The target was the helix-turn-helix conjugative transposon-like domain-containing protein from Geosporobacter ferrireducens.

Target sequence: MRDLFDQAKGGNHEAIGAFLDIFKPILYKSSIVNGYFNEDHFQELSIKLIYCIKTFQFANVSDITAYFH

Starting minibinder: MEKILRKVVELVIDDISKELGISEDEAEELVDMIMENAKNGDDEEDVINFILFQILPIVLIYGSRVGKSDEEIEELQKKAKELYIKLLAELN

Predicted starting complex, target first:
Amino acid sequence: MRDLFDQAKGGNHEAIGAFLDIFKPILYKSSIVNGYFNEDHFQELSIKLIYCIKTFQFANVSDITAYFH
Amino acid sequence: MEKILRKVVELVIDDISKELGISEDEAEELVDMIMENAKNGDDEEDVINFILFQILPIVLIYGSRVGKSDEEIEELQKKAKELYIKLLAELN
């Protein structure tokens, strides 16, 4: 999982596509406006979603994970 | 751990649902989606971070649906992240 994030940050299209696939169902549903698919909304949001994927930084949770052991 | 994480995710989604016009049925589907995808984590840190990873795009997608600005979305993403980390620490 971590390696896939590093690949997506480096611009690897397959890695970015894998993360996009996770959100495509809700992305598609949110782009239906009054019963019609709004392609411009879908495309604009896809670009923002790619940015969100590429800029995601892991939170420091090491203290919390030690508890779960 | 999965029961604790699911509860945390439920609380975070419920909190942001108020601002994002997310219905109870939609919130349940989102929690199910988040937890199903989190099973792909290699260890506990990856699972915890993959949950956070999914929360941020959810705020983007649903915030955009209700017409929030980019600045409002970023603020809500920050709020959701802070709440998620806080609840993880409290429910240990």

All structures and binding outcomes described here were computed, not measured.

## Candidate 1

Pro57Val + Asn92Gln increased predicted affinity over the starting design and became the current lead. In binder helix 3, Val57 kept proline's contacts with target Phe23 and Leu49 but lost Cys52. The terminal Gln92 traded a hydrogen bond with target Tyr67 for one to the Phe68 backbone, and lay against both residues. Either this packing or removing a proline from a helix may have helped.

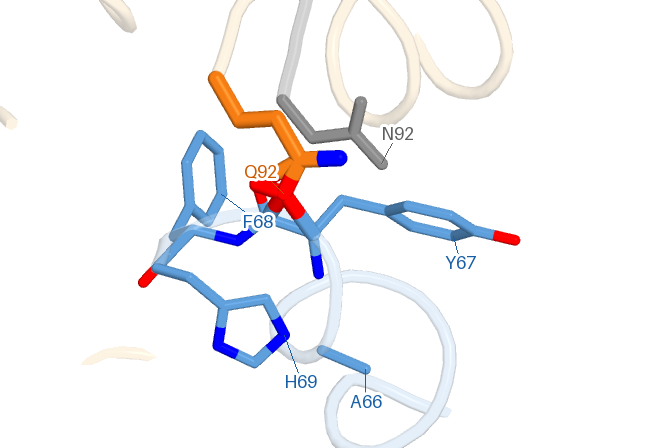
Asn92Gln beside target Tyr67 and Phe68, with the old side chain gray, the new one orange and target residues blue. Here and below, any dashes link polar atoms that lie close in one sampled model; only those that persist from model to model count as bonds in the text.

## Candidate 2

Leu52Ala + Leu60Phe left predicted affinity about the same and was not kept. Ala52 still touched target Phe56, while Phe60 reached beyond target Lys48 to Leu45, Leu49 and Cys52. The larger ring may have offset the smaller alanine, or neither change mattered much.

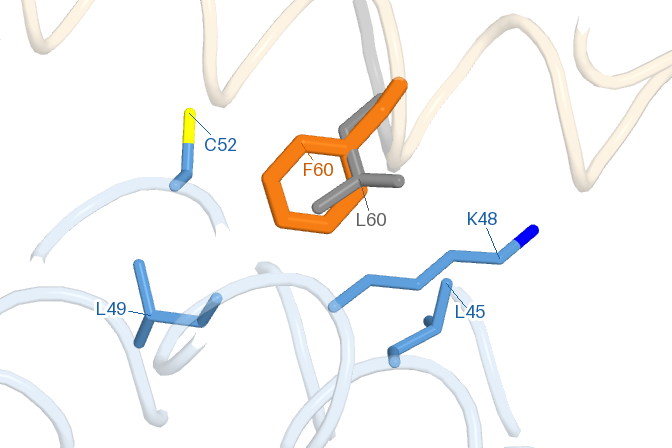
Leu60Phe with target Leu45, Lys48, Leu49 and Cys52.

## Candidate 3

Leu30Trp + Phe53Glu was expected to be a much weaker binder than the current lead. Phe53 had sat among target Phe5, Phe19, Phe23, Cys52, Ile53 and Phe56, of which glutamate retained only Phe5 and Phe56. Placing a charge in this hydrophobic pocket probably outweighed Trp30's added contact with target Phe23.

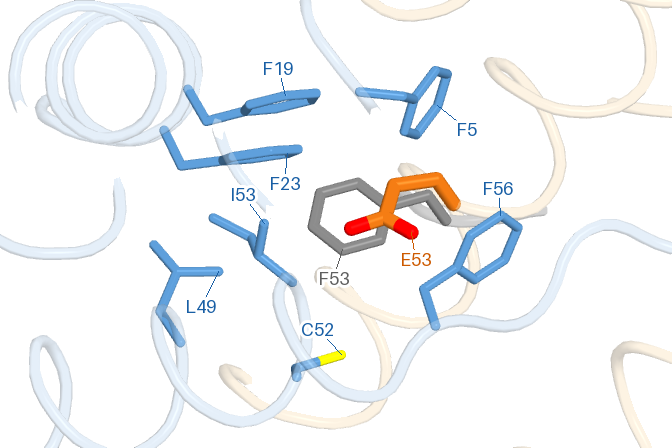
Phe53Glu with target Phe5, Phe19, Phe23 and Phe56.

## Candidate 4

Met1Phe + Ile48Leu + Asn49Arg was computed to be unfavorable. Binder Phe1 kept the contact with target Phe68, and Leu48 gained packing against target Ile64, Thr65 and Phe68. However, Arg49 lost asparagine's hydrogen bond to the target Ala59 backbone and brought positive charge near target Arg2, whose salt bridge with binder Glu45 disappeared. These polar disruptions were the likelier cause.

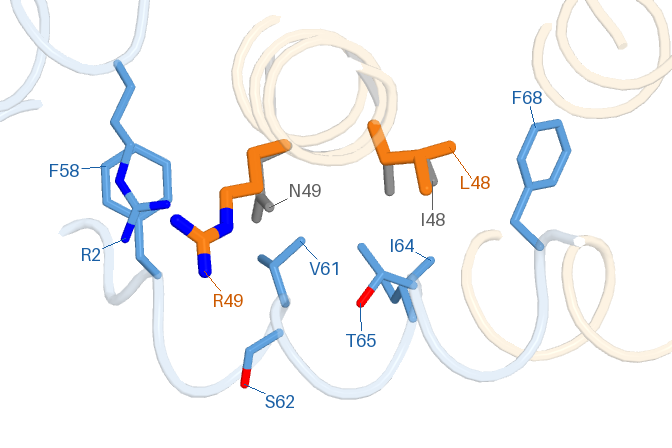
Asn49Arg and Ile48Leu with target Arg2, Phe58, Val61, Ile64 and Phe68.

## Candidate 5

Predicted affinity decreased with Asn37Tyr + Asp46Leu + Gln92Tyr. Tyr37 settled against target Ile22, and Leu46 reached target Arg2 and Phe58. In exchange, the hydrogen bonds from binder Asp46 and Gln92 to the target backbone at Met1 and Phe68 were lost, and the added packing apparently did not compensate.

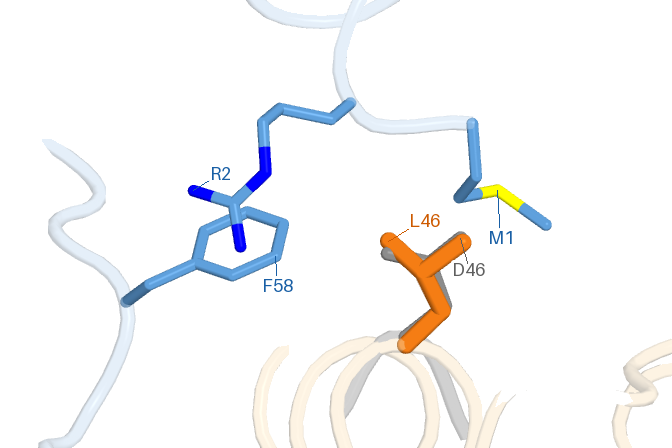
Asp46Leu with target Met1, Arg2 and Phe58.

## Candidate 6

Phe50Leu + Leu60Arg was computed to be roughly neutral, so the current lead stood. Leu50 held on to target Met1 but lost Phe5 and Ile22, while Arg60 extended along target Lys48, Tyr51 and Cys52. Leucine may have been an adequate hydrophobic substitute, or gains around Arg60 may have masked its cost.

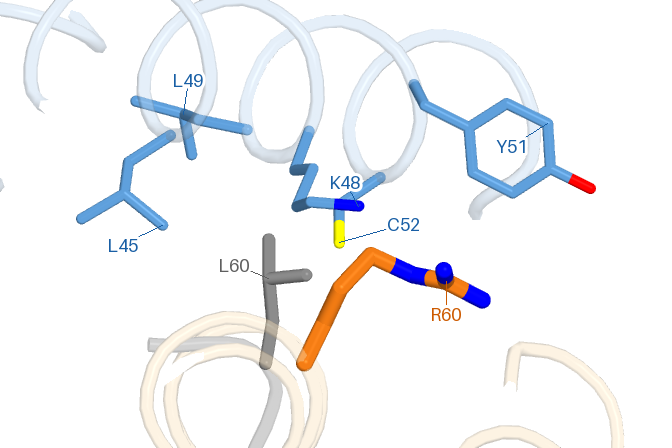
Leu60Arg with target Lys48, Tyr51 and Cys52.

## Candidate 7

Phe53Met + Leu60Ala made the design less likely to bind, by the model. Met53 retained target Phe19, Phe23 and Phe56 but lost Phe5, Cys52 and Ile53, and Ala60 only grazed target Lys48 and Cys52. Although hydrophobic, a flexible methionine probably filled the aromatic pocket less well than a ring.

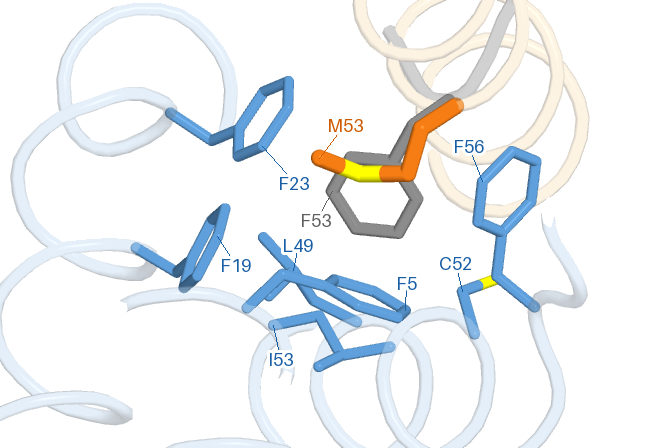
Phe53Met with target Phe5, Phe19, Phe23, Cys52, Ile53 and Phe56.

## Candidate 8

Met33Phe + Asn40Leu + Ile85Phe was expected to be a stronger binder and became the current lead. On binder helix 2, Phe33 added target Phe23 to the existing Ile26 contact, and Leu40 met target Ile22 where asparagine had no lasting partner. On helix 4, Phe85 rested against target Ala59 and Ile64, the latter only brushed by isoleucine. All three extended the hydrophobic contact, so none could be credited alone.

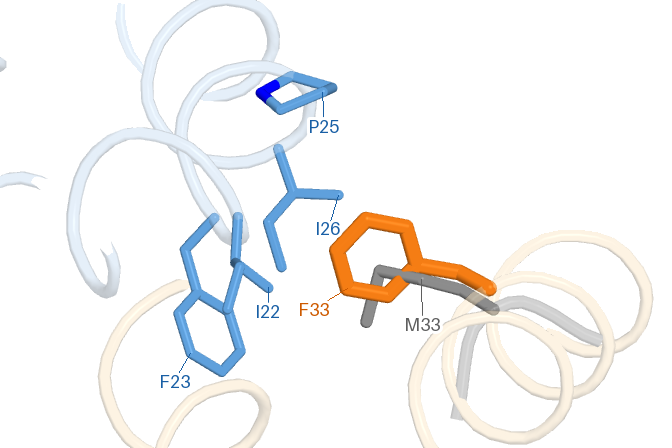
Met33Phe with target Ile22, Phe23, Pro25 and Ile26.

## Candidate 9

Gly41Ser + Phe50Gly + Glu90Gly sharply decreased predicted affinity. Binder positions 41 and 90 had little or no target contact before or after, whereas Gly50 gave up the ring's packing against target Met1, Phe5 and Ile22. Binder Asp46 also lost its hydrogen bonds to the target backbone. The vacated space was a likely cause, and glycines may also have destabilized helices 3 and 4.

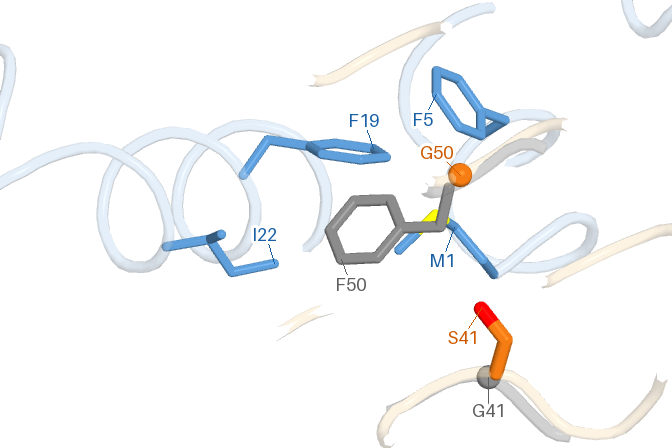
Phe50Gly and Gly41Ser with target Met1, Phe5, Phe19 and Ile22.

## Candidate 10

Leu40Tyr + Phe53Leu + Phe85Tyr was computed to be strongly unfavorable. Leu53 reached only Phe5 and Phe56 in the target pocket, again suggesting that hydrophobicity alone was not enough there. Tyr40 shifted from target Ile22 to Met1 and Tyr85 lost target Ala59, so the cost may have been shared.

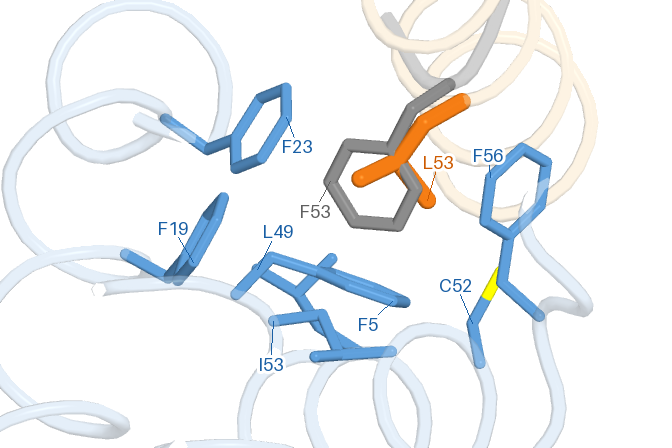
Phe53Leu with target Phe5, Phe19, Phe23, Leu49 and Phe56.

## Candidate 11

With Leu11Glu + Lys18Asp + Ala89Lys, predicted affinity increased, and this design became the current lead. Ala89 had touched target Phe68; lysine instead formed a salt bridge with target Asp63 and lay against Ile64, a good match for its charged tip and long nonpolar stem. Positions 11 and 18 in binder helix 1 had no persistent target contact in either form, though an indirect contribution remained possible.

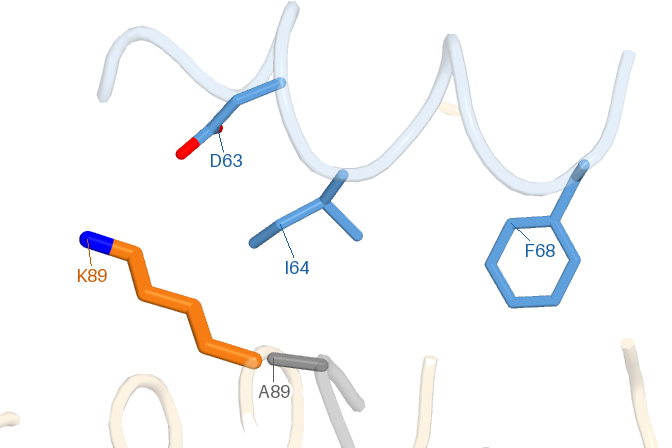
Ala89Lys with target Asp63, Ile64 and Phe68.

## Candidate 12

Asp46Glu + Ile48Met + Gln92Val was expected neither to help nor to hurt, and was set aside. Glu46 kept the hydrogen bond to the target Met1 backbone and added one at Arg2. Met48 spread from target Val61 to Ile64, Thr65 and Phe68, and Val92 also gained Phe68. Binder Asp42 lost its hydrogen bond to target Met1, but the contacts did not clearly explain the lack of benefit.

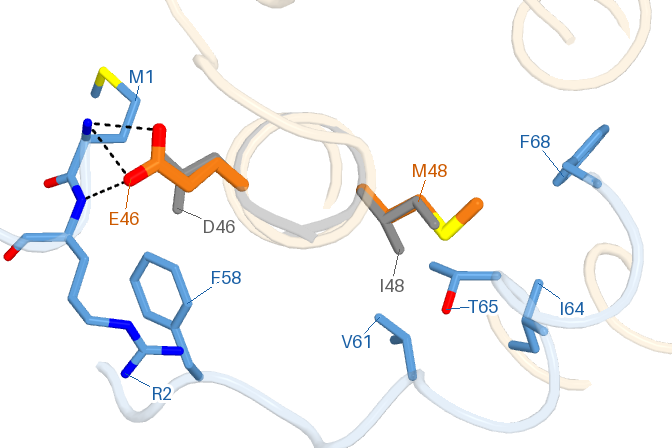
Asp46Glu and Ile48Met with target Met1, Arg2, Val61, Ile64 and Phe68.

## Candidate 13

Leu40Phe + Glu44Pro + Phe85Tyr was expected to hurt binding. Phe40 added target Met1 while keeping Ile22, but Pro44 removed a hydrogen bond to target His69. Tyr85 retained target Ile64 and lost Ala59 and Val61, perhaps because its hydroxyl suited that nonpolar patch poorly. As in candidate 10, the tyrosine's own effect was not isolated.

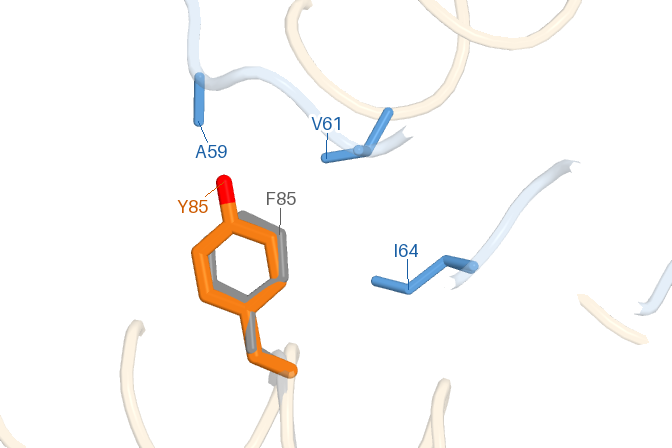
Phe85Tyr with target Ala59, Val61 and Ile64.

## Candidate 14

By the model, Leu40Ala + Phe50Glu + Leu56Gln was far less likely to bind. Glu50 gained a hydrogen bond to the target Arg2 backbone but lost Phe5, Ile22 and Phe23. Ala40 no longer reached target Ile22, and Gln56 scarcely met target Phe56. Stripping nonpolar cover from this surface while placing a charge beside it plausibly explained the drop.

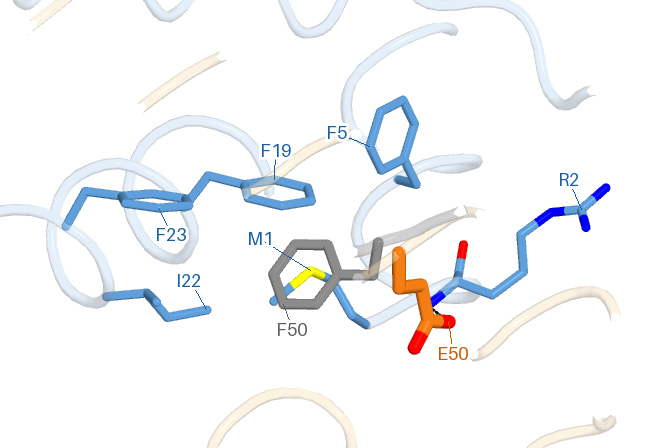
Phe50Glu with target Met1, Arg2, Phe5, Ile22 and Phe23.

## Candidate 15

Glu44Leu + Leu60Ala + Ser64Thr made little difference to predicted affinity and was not carried forward. Leu44 exchanged the hydrogen bond to target His69 for packing against Thr65 and Phe68. Ala60 largely withdrew from target Lys48, while Thr64 engaged both Lys48 and Leu45. This tolerance of Ala60 suggested that Phe53Met was the costlier change in candidate 7, though compensation here was possible.

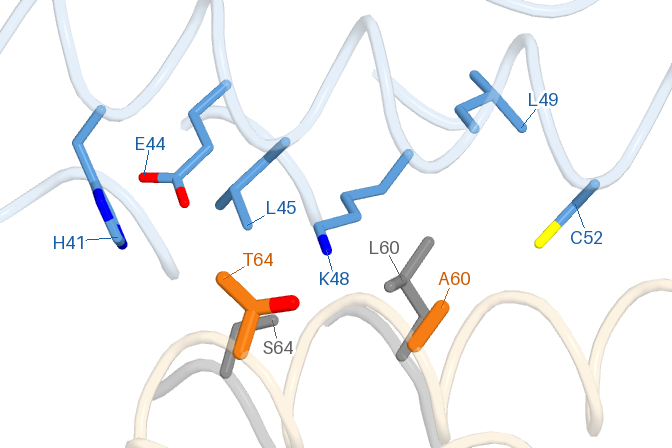
Ser64Thr and Leu60Ala with target His41, Leu45, Lys48 and Cys52.

## Candidate 16

Ile61Met + Leu88Tyr was expected to be a weaker binder than the current lead. Met61 kept target Ile26 and Leu27 and added Leu45 and Leu49, whereas Tyr88 lost leucine's contact with target Ile64 and only skimmed Thr65. A poor fit for the tyrosine was one plausible reason, and methionine's greater flexibility was another.

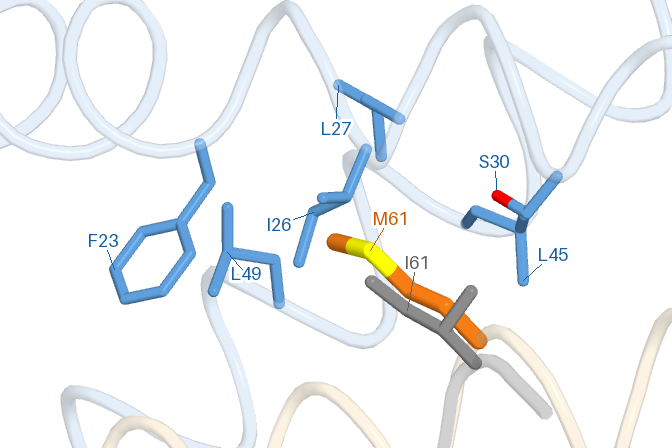
Ile61Met with target Ile26, Leu27, Leu45 and Leu49.

## Final design and guidance

The best design was candidate 11, which carried Pro57Val + Asn92Gln, Met33Phe + Asn40Leu + Ile85Phe, and Leu11Glu + Lys18Asp + Ala89Lys. It was expected to be a much stronger binder than the starting design, and its interface was predicted with confidence.

Final sequence: MEKILRKVVEEVIDDISDELGISEDEAEELVDFIMENAKLGDDEEDVINFILFQILVIVLIYGSRVGKSDEEIEELQKKAKELYFKLLKELQ

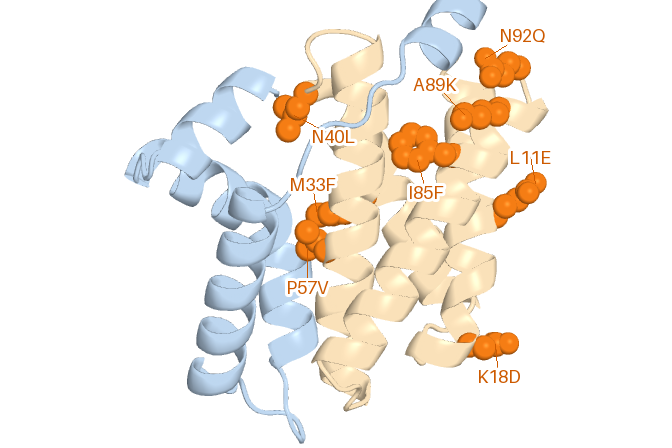
The final complex, with the target pale blue, the binder pale orange and side chains that differ from the start as orange spheres.

The predictions favored a hydrophobic face on binder helix 3, although every candidate combined changes, so preferences at single positions were inferred. Phe53 occupied the pocket lined by target Phe5, Phe19, Phe23 and Phe56, and every candidate replacing it lost predicted affinity. Binder position 50 appeared to need a bulky nonpolar residue, with leucine tolerated in one combination. Around this center, the favored design placed Phe33, Leu40, Val57 and Ile61 along the target helix bearing Ile22, Phe23 and Ile26, Leu56 against target Phe56, and Phe85 and Leu88 against target Ile64.

At the edges, the predictions favored matched polar groups: binder Asp46 and Asn49 hydrogen bonding to the target backbone, Glu45 pairing with target Arg2, and Lys89 with target Asp63. Binder position 60 accepted varied side chains, and extra contacts alone did not ensure a predicted gain. The predictions argued against glycine or glutamate at binder position 50, glutamate or smaller nonpolar residues at 53, positive charge at 49 beside target Arg2 and, more tentatively, tyrosine at 85 or 88.